# Tuning an antibody against a Streptomyces repeat protein

The starting design is an antibody Fv that grips a helical target, a tetratricopeptide repeat protein from Streptomyces (possibly just one domain of it). Every structure and binding effect described here is computed, and none has been measured.

Target: MPRALYLLGRFEEADEEIRRVAEAYVRRFGPEYPIVLAARQLSARTRAALGHTDAAVELMTEVVARRERALGPGHPFTVAGRRLLDDLASGNWRPPGA

Starting design: VH: QVQLVQSGAEVKKPGSSVKVSCKASGGTVSNLAISWVRQAPGQGLEWMGWILSKYRMLNYAQKFQGRVIITADESSNTAYMELNSLKSEDTAVYYCAKIKYEIDADWGFPTGGALDIWGQGTMVTVSS VL: DIVLTQTPLSLPVSLGDQASISCRSSQSLDFFDIDTNLHWYLQKPGQSPKLLIYKVSNRASGVPDRFSGSGSGTDFTLKISRVEAEDLGVYFCSQSLFSFHTTFGAGTKLELK

Backbone model:
Amino acid sequence: MPRALYLLGRFEEADEEIRRVAEAYVRRFGPEYPIVLAARQLSARTRAALGHTDAAVELMTEVVARRERALGPGHPFTVAGRRLLDDLASGNWRPPGA
Amino acid sequence: QVQLVQSGAEVKKPGSSVKVSCKASGGTVSNLAISWVRQAPGQGLEWMGWILSKYRMLNYAQKFQGRVIITADESSNTAYMELNSLKSEDTAVYYCAKIKYEIDADWGFPTGGALDIWGQGTMVTVSS
Amino acid sequence: DIVLTQTPLSLPVSLGDQASISCRSSQSLDFFDIDTNLHWYLQKPGQSPKLLIYKVSNRASGVPDRFSGSGSGTDFTLKISRVEAEDLGVYFCSQSLFSFHTTFGAGTKLELK
Repeated sequence: MPRALYLLGRFEEADEEIRRVAEAYVRRFGPEYPIVLAARQLSARTRAALGHTDAAVELMTEVVARRERALGPGHPFTVAGRRLLDDLASGNWRPPGA
Repeated sequence: QVQLVQSGAEVKKPGSSVKVSCKASGGTVSNLAISWVRQAPGQGLEWMGWILSKYRMLNYAQKFQGRVIITADESSNTAYMELNSLKSEDTAVYYCAKIKYEIDADWGFPTGGALDIWGQGTMVTVSS
Repeated sequence: DIVLTQTPLSLPVSLGDQASISCRSSQSLDFFDIDTNLHWYLQKPGQSPKLLIYKVSNRASGVPDRFSGSGSGTDFTLKISRVEAEDLGVYFCSQSLFSFHTTFGAGTKLELK
């Protein structure tokens, strides 16, 4: 239940769960499968909420790069991911409930 | 109202290829998410892959990776599934089906995936 | 891959009986806290499959209310409150959890005693 944990502000629990899930799915589906990139994006949100913003920016940089290669720069997932990345990098991002 | 009409039955020899067409009406093929599913005689359903060309999304089942090519052609409003290096175990009815879906851009994945409209099926027989 | 196990594989009934078909997933379908993408189809002899239930409990357009779906996690059930002759055929469950990566159960044949 990693998204629910994240939305409830239980960030440490969410981080542990989504990191494990993302690692397992990379092995099963490869690093560019849509749900794998979605899991990494949630990991980035969670890590930023825990104060690890540099790690979150690094994750989202890779997610956006992979989406650009697979889906193109105009794709809705790519556009939304780039917006999140820009917010994280510029300090404009806020965790849920903040 | 979307409808999917498939090409006719085919008899093929082992080692050859088959290309099944799926013509859409009541909608534009690029806006449709189309799944390909097959059913061997007396057997269950087996997913092969899907395409949504508007969003440049294309995925193959691992079992068929390297043998299947799924495409969509805007000018004819038709999706295609090509299966190469045919074997006798590829004898089946091949279906195209429309995927009922939603896109959640903020979370970065599509949801849904029920197959709400099916083509009539195309029998492909592979025999020596 | 997620494996869906349907029970029973054959379900003999009399018309008017209640019928219940089980679908069990090898892993939870509540991934990512999204709507559970567990679906049910009916395939009559010589026909394409037809969608009955999507996302566990939602009836597709034109499906009578004698069909209902329920379940969560790994355990899902399709019920028919009063079987009619038009309900005979093979029922499949399916999941589409990983970006429409689909697997199907082996099917349950609903047939007359």

Numbering is sequential along each chain. H: and L: mark the antibody's heavy and light chains, and residues without a prefix belong to the target.

CDR-H3 spans much of the site. H:Trp107 lies against Arg3, Tyr6 and Leu7, H:Asp106 makes backbone hydrogen bonds with Gln41 and Arg45, and H:Ile103, H:Ala105 and H:Pro110 cover Pro76 and Phe77. H:Tyr55 sits alongside, on His75 and Pro76. The light chain covers the N-terminus and sets L:Phe31, L:Phe32 and L:Phe98 on a largely hydrophobic surface that includes Tyr25, Phe29 and Ile35.

Each round edits the best design so far, called the reference, and only variants that beat it are carried forward.

## Round 1

The edits are H:Pro110 to Ile in CDR-H3, L:Phe32 to Leu in CDR-L1 and L:Ser99 to Asn in CDR-L3. The proline rests on Phe77 and the serine on Pro34, while the phenylalanine reaches Pro2, Ile18, Ala38, Ala39 and Leu42.

The combination is predicted to improve binding and becomes the reference. The leucine settles on Tyr25 and Ile35, the other new residues only graze the target, and H:Trp107 picks up Arg45. The loops may fit better overall, but no single edit can take the credit.

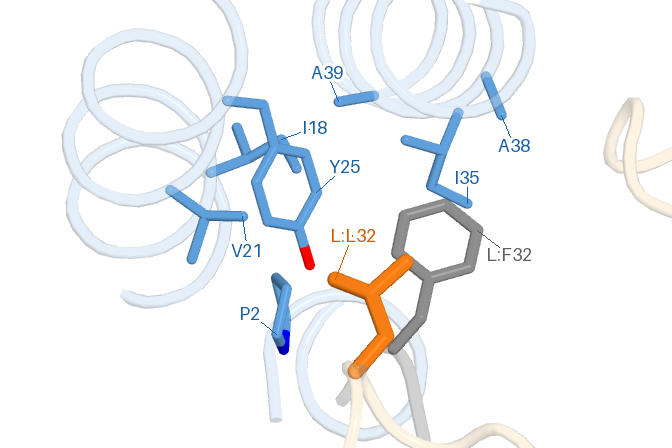
L:Phe32 to Leu near Ile18, Tyr25, Ile35 and Ala38, with the old side chain gray, the new one orange and target residues blue. The close-ups each come from a single predicted structure, whose polar contacts are dashed; a bond that most other predictions lack is treated as absent in the text.

## Round 2

H:Asp104 to Phe and H:Ala105 to Tyr, both in CDR-H3, join L:Phe31 to Val in CDR-L1. The aspartate forms a salt bridge with Arg3, the alanine touches Pro76, and the phenylalanine lies on Tyr25.

The predicted effect is neutral. The tyrosine covers Pro76 and Phe77, the new phenylalanine brushes Phe77, and the valine keeps Tyr25. Added packing may offset the lost salt bridge, or neither may matter much.

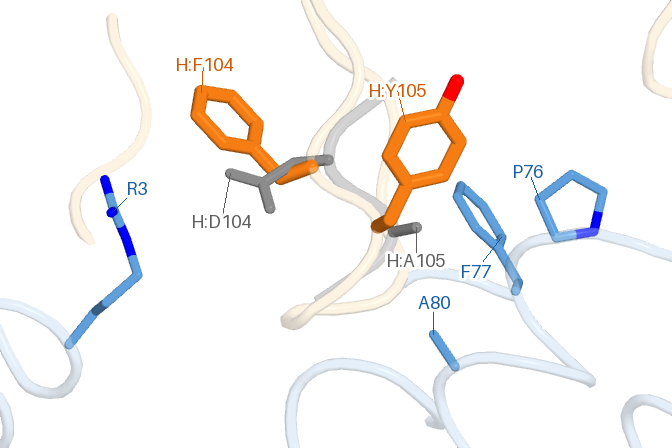
H:Ala105 to Tyr and H:Asp104 to Phe, with Arg3, Pro76, Phe77 and Ala80.

## Round 3

H:Ile103 to Asn changes a CDR-H3 residue that sits against Phe77.

This is predicted to be deleterious. Asparagine still reaches the ring, but a polar amide is probably a poorer partner for it than a hydrocarbon. L:Gln27 also loses its hydrogen bond to Arg28.

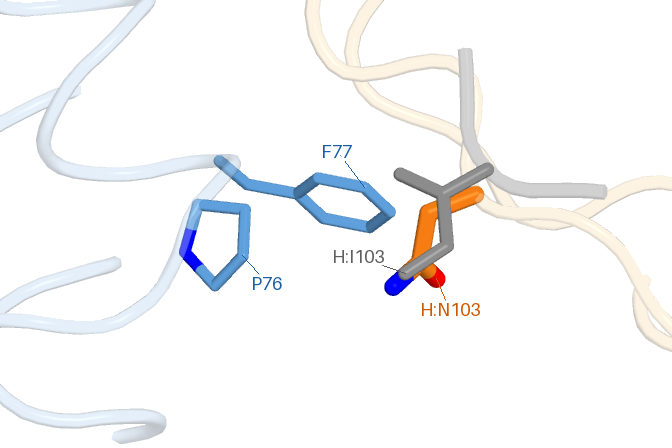
H:Ile103 to Asn beside Pro76 and Phe77.

## Round 4

L:Phe31 to Ser replaces the ring resting on Tyr25 with a small polar group.

Predicted binding is essentially unchanged. The serine leaves Tyr25 and skims Met1 and Pro2, while H:Phe109 gains Ala38. The ring at L:31 appears dispensable here.

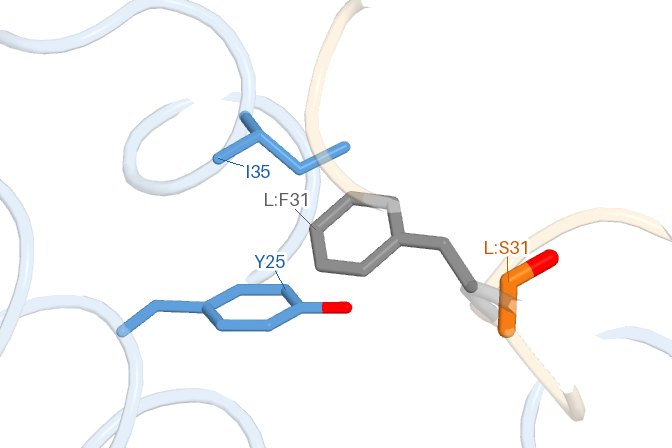
L:Phe31 to Ser, with Tyr25 and Ile35.

## Round 5

L:Asp33 to Ala in CDR-L1 is paired with L:Asn99 to Thr. The aspartate touches Met1 and Arg3 and makes backbone hydrogen bonds involving Arg3 and Ala4. The asparagine lightly touches Tyr33 and Pro34.

The pair is predicted to be neutral. Alanine retains only a faint contact with Arg3, while threonine packs against Tyr33 and makes a backbone hydrogen bond with it. One edit may be compensating for the other.

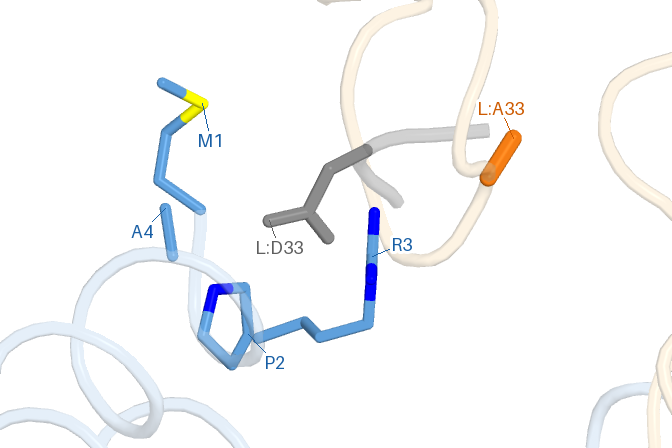
L:Asp33 to Ala beside Met1, Pro2, Arg3 and Ala4.

## Round 6

H:Arg56 to Tyr in CDR-H2 comes with H:Asp106 to Leu and H:Phe109 to Ala in CDR-H3. The arginine grazes Leu71 and Gly72, the aspartate has its backbone bonds with Gln41 and Arg45, and the phenylalanine leans on Arg3.

The variant falls far behind in the prediction. Leucine keeps those bonds and adds packing on Arg3, Leu7 and Arg45, but the tyrosine finds no lasting partner and the alanine makes little contact. H:Trp107 shifts from Tyr6 and Leu7 toward Ala38 and Ala39. That displacement is a plausible cause, though it cannot be pinned on one edit.

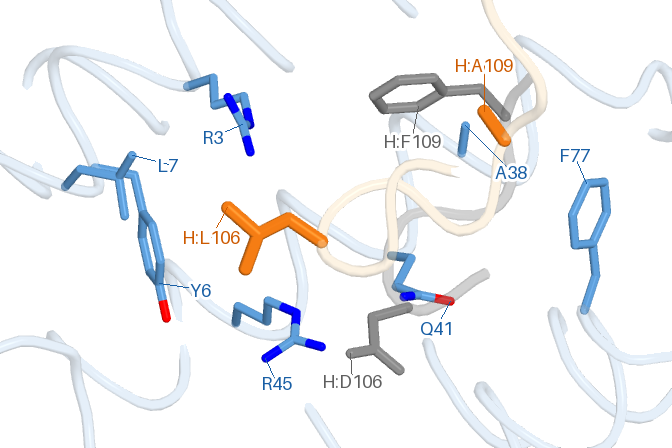
H:Asp106 to Leu and H:Phe109 to Ala near Arg3, Leu7, Gln41 and Arg45, with the old binder laid onto the new pose.

## Round 7

H:Ile110 to Leu moves the branch point of a side chain that just reaches Phe77.

The two designs come out level in the prediction. Leucine meets Phe77 more fully and L:Phe98 gains Tyr25 and Ile35, while L:Leu32 loses Tyr25. Either isomer seems to serve.

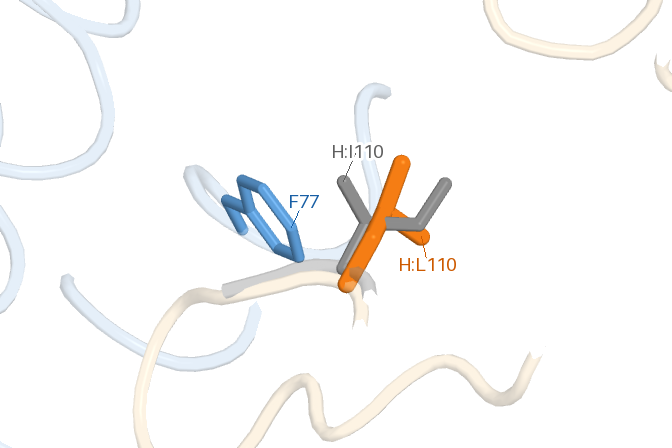
H:Ile110 to Leu beside Phe77.

## Round 8

The edits are L:Phe31 to Leu and L:Phe98 to Leu. The first ring lies on Tyr25, and the second, in CDR-L3, on Arg28 and Phe29.

Little change in affinity is expected. L:Leu31 spreads across Tyr25, Phe29 and Ile35, while L:Leu98 contacts Tyr33. The patch stays covered, apparently without needing aromatic partners.

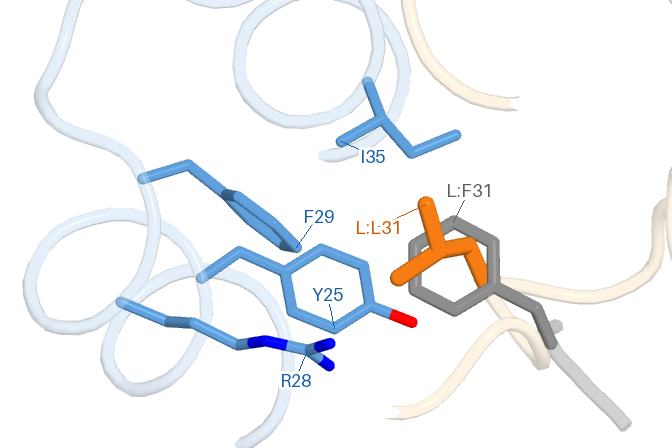
L:Phe31 to Leu among Tyr25, Arg28, Phe29 and Ile35.

## Round 9

H:Val29 to Ile, H:Ile103 to Tyr and H:Ile110 to Asp arrive together. The valine, in CDR-H1, has no consistent target contact, while the isoleucines meet Phe77, H:Ile110 only lightly.

The predicted effect is negative. H:Ile29 stays clear, the tyrosine covers Pro76 and Phe77, and the aspartate presses against Phe77. A carboxylate stripped of water beside that ring could be costly, although the tyrosine's bulk is also a suspect.

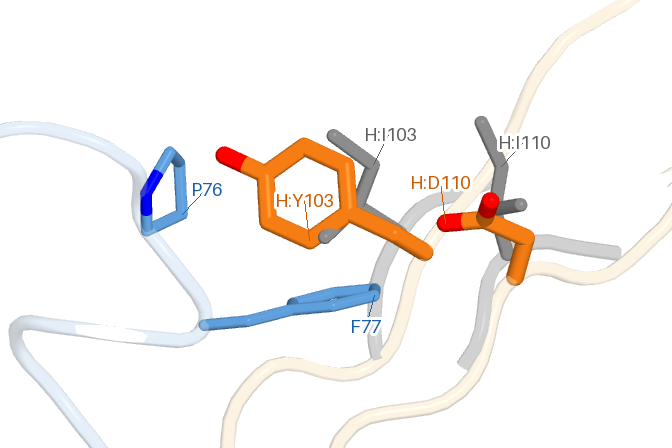
H:Ile103 to Tyr and H:Ile110 to Asp around Pro76 and Phe77.

## Round 10

H:Ile103 to Leu reshapes a side chain lying on Phe77 without changing its size.

The edit is predicted to be beneficial and joins the reference. Leucine also lies on Phe77, so the contacts offer little explanation. Given the asparagine and tyrosine variants, this spot seems to prefer a medium-sized aliphatic group, with leucine's shape perhaps fitting best.

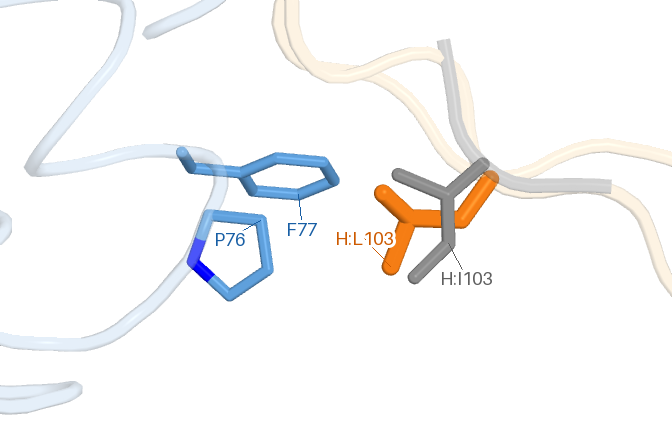
H:Ile103 to Leu beside Pro76 and Phe77.

## Round 11

H:Gly112 to Asp in CDR-H3 and L:Ile34 to Glu in CDR-L1 each add a negative charge. Neither original residue makes sustained contact with the target.

The pair is expected to enhance affinity, and both edits are kept. The glutamate merely brushes Leu7 and the aspartate stays out of contact. Longer-range attraction to target arginines such as Arg3 and Arg45 is possible, but the contacts do not establish a cause.

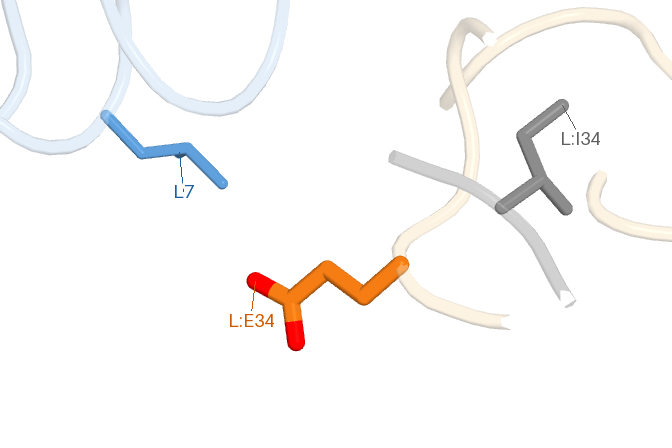
L:Ile34 to Glu near Leu7.

## Round 12

L:Phe31 to Tyr adds a hydroxyl to a ring now resting on Tyr25 and Ile35.

This is predicted to impair binding. The tyrosine loses Ile35 and only skims Met1 and Tyr25. Because serine was tolerated in an earlier reference, lost packing alone is an unconvincing reason. The longer, polar-tipped ring may be awkward to accommodate.

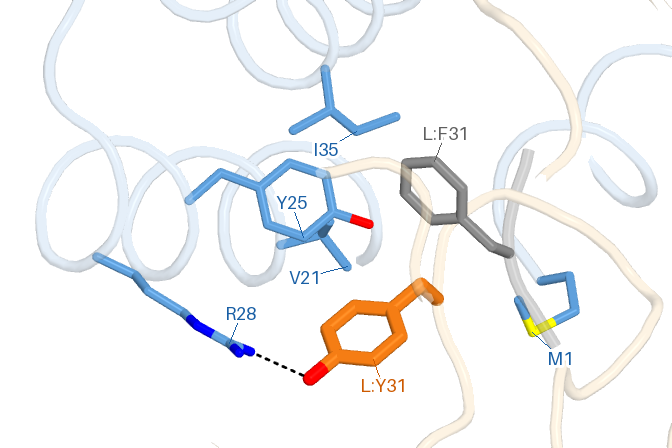
L:Phe31 to Tyr, with Met1, Val21, Tyr25, Arg28 and Ile35.

## Round 13

H:Gly108 to Arg in CDR-H3 accompanies L:Asn99 to Glu. The glycine lies close to Pro34, Ala38, Gln41, Arg67 and Phe77, touching each lightly, and the asparagine now rests on Ile35.

The predicted effect is strongly negative, and no reliable bound arrangement emerges. Arginine probably lacks room here and would bring positive charge near Arg67, though glutamate beside Ile35 could contribute too.

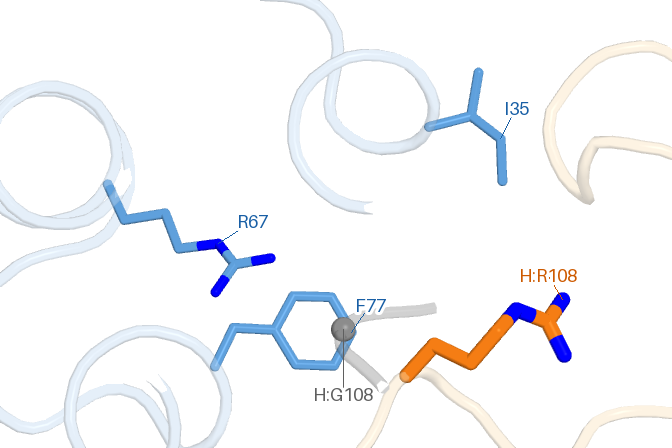
H:Gly108 to Arg near Ile35, Arg67 and Phe77, with the variant laid onto the earlier design's pose.

## Round 14

The edits are H:Tyr55 to Phe in CDR-H2, with H:Asp104 to Pro and H:Trp107 to Tyr in CDR-H3. The tyrosine lies on His75 and Pro76, making a backbone hydrogen bond with His75. The aspartate pairs with Arg3, and the tryptophan spans Arg3, Tyr6, Leu7 and Arg45.

Together they are expected to reduce affinity sharply. The model cannot place the antibody with confidence, so new contacts are unknown. A smaller ring at H:107 or a loop constrained by proline could be responsible, and the missing H:55 hydroxyl cannot be excluded.

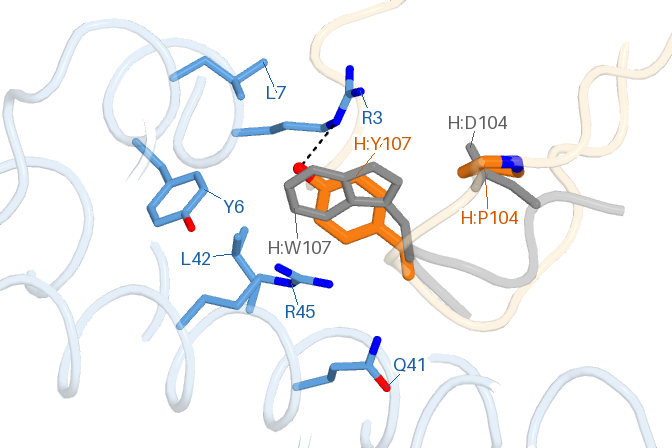
H:Trp107 to Tyr and H:Asp104 to Pro, with Arg3, Tyr6, Leu7 and Arg45.

## Round 15

H:Tyr55 to Asn comes with H:Phe109 to Tyr and, in CDR-L1, L:Asp30 to Glu. The tyrosine holds His75 and Pro76, the phenylalanine grazes Arg3, Ile35, Ala38 and Phe77, and the aspartate touches Met1.

This set comes out behind in the prediction. H:Tyr109 hydrogen-bonds to Arg3 and packs against Ala38, and the glutamate keeps Met1. The asparagine, however, has only glancing contacts with Leu71, His75 and Pro76, making the lost ring at H:55 the likeliest explanation.

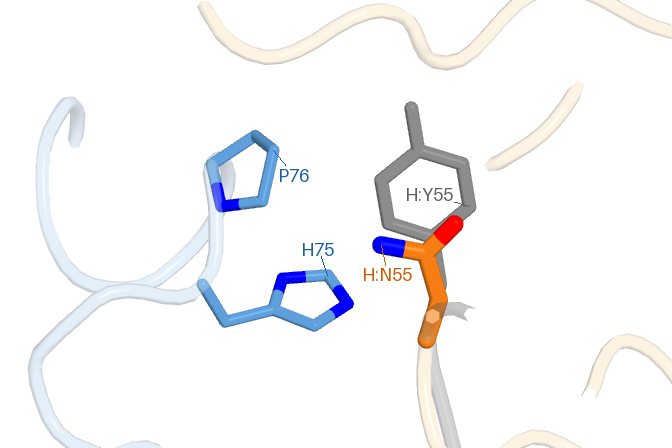
H:Tyr55 to Asn beside His75 and Pro76.

## Round 16

L:Leu32 to Phe restores the starting residue. The leucine currently touches Ala38 and makes a backbone hydrogen bond with Arg3.

The reversal is predicted to be neutral, so leucine stays. Phenylalanine reaches Ile35, Ala38, Ala39 and Leu42 but lacks the hydrogen bond. Either hydrophobe seems adequate, which suggests that round 1 may owe its gain to the other edits.

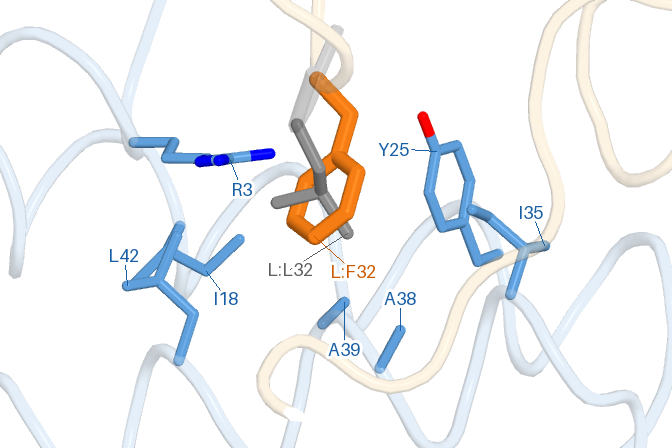
L:Leu32 to Phe among Arg3, Ile35, Ala38, Ala39 and Leu42.

## Round 17

H:Asp104 to Leu puts a hydrophobic side chain in place of one that forms a salt bridge with Arg3.

The variant comes out ahead in the prediction and becomes the reference. Leucine itself hardly reaches Phe77, but H:Trp107 gains Leu42, H:Phe109 settles against Arg3 and Ala38, and Arg3 pairs with L:Asp33. The benefit may come from a better-seated loop. Hydrophobicity alone may not suffice, since phenylalanine here was part of a neutral combination.

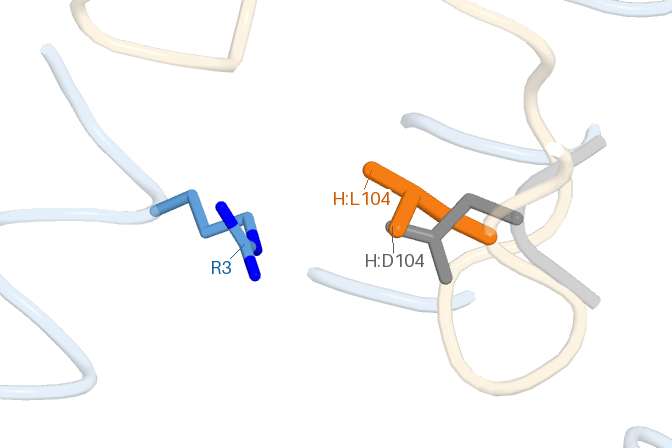
H:Asp104 to Leu, shown with Arg3.

## Round 18

H:Gly108 to Trp places the largest side chain where glycine lightly touches Pro34, Ala38, Gln41, Arg67 and Phe77.

The edit is predicted to be severely deleterious, leaving no dependable model of the complex. Together with the arginine variant, this suggests that the site has no room for bulk, or that the loop needs glycine's backbone freedom.

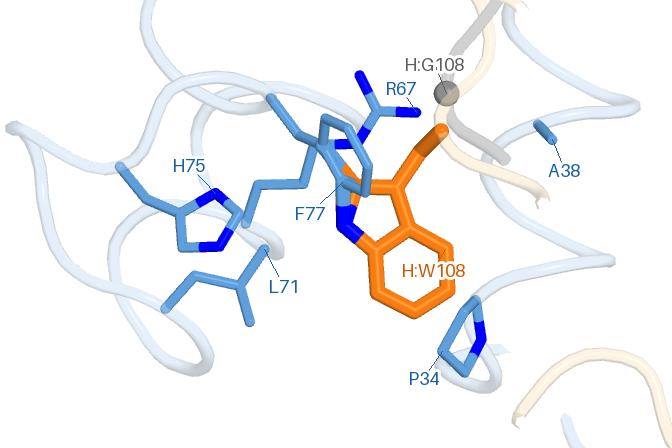
H:Gly108 to Trp among Pro34, Ala38, Arg67, Leu71, His75 and Phe77.

## What this target wants

The best design is the one from round 17, with a confidently modelled interface and far better predicted binding than the start. It carries H:Leu103, H:Leu104, H:Ile110, H:Asp112, L:Leu32, L:Glu34 and L:Asn99.

Final design: VH: QVQLVQSGAEVKKPGSSVKVSCKASGGTVSNLAISWVRQAPGQGLEWMGWILSKYRMLNYAQKFQGRVIITADESSNTAYMELNSLKSEDTAVYYCAKIKYELLADWGFITDGALDIWGQGTMVTVSS VL: DIVLTQTPLSLPVSLGDQASISCRSSQSLDFLDEDTNLHWYLQKPGQSPKLLIYKVSNRASGVPDRFSGSGSGTDFTLKISRVEAEDLGVYFCSQSLFNFHTTFGAGTKLELK

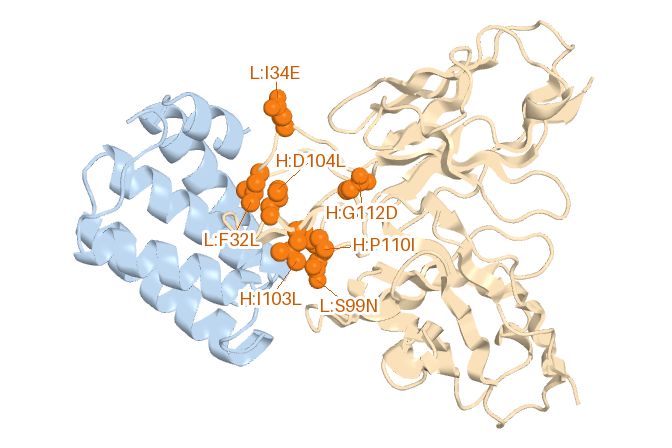
The whole final complex, with the target pale blue, the binder pale orange and side chains that differ from the start as orange spheres.

The predictions favor a CDR-H3 that keeps H:Trp107 across Arg3, Tyr6, Leu7, Leu42 and Arg45, flanked by the backbone bonds of H:106, glycine at H:108 and a ring at H:109. Around Pro76 and Phe77, they favor leucine at H:103, isoleucine or leucine at H:110, and tyrosine at H:55. Leucine is also preferred to aspartate at H:104. Support for the rings at H:55, H:107 and H:109 comes from contacts and combined edits, so it is less certain.

The light chain appears more forgiving. Hydrophobic residues at L:31, L:32 and L:98 cover Tyr25, Phe29, Ile35 and Ala38, with leucine and phenylalanine both tolerated, while L:Asp33 pairs with Arg3. Acidic residues at H:112 and L:34 are favored as a pair.

The predictions argue against bulk at H:108, polar or charged groups against Phe77, tyrosine at L:31, and changes that pull H:Trp107 away from Tyr6 and Leu7.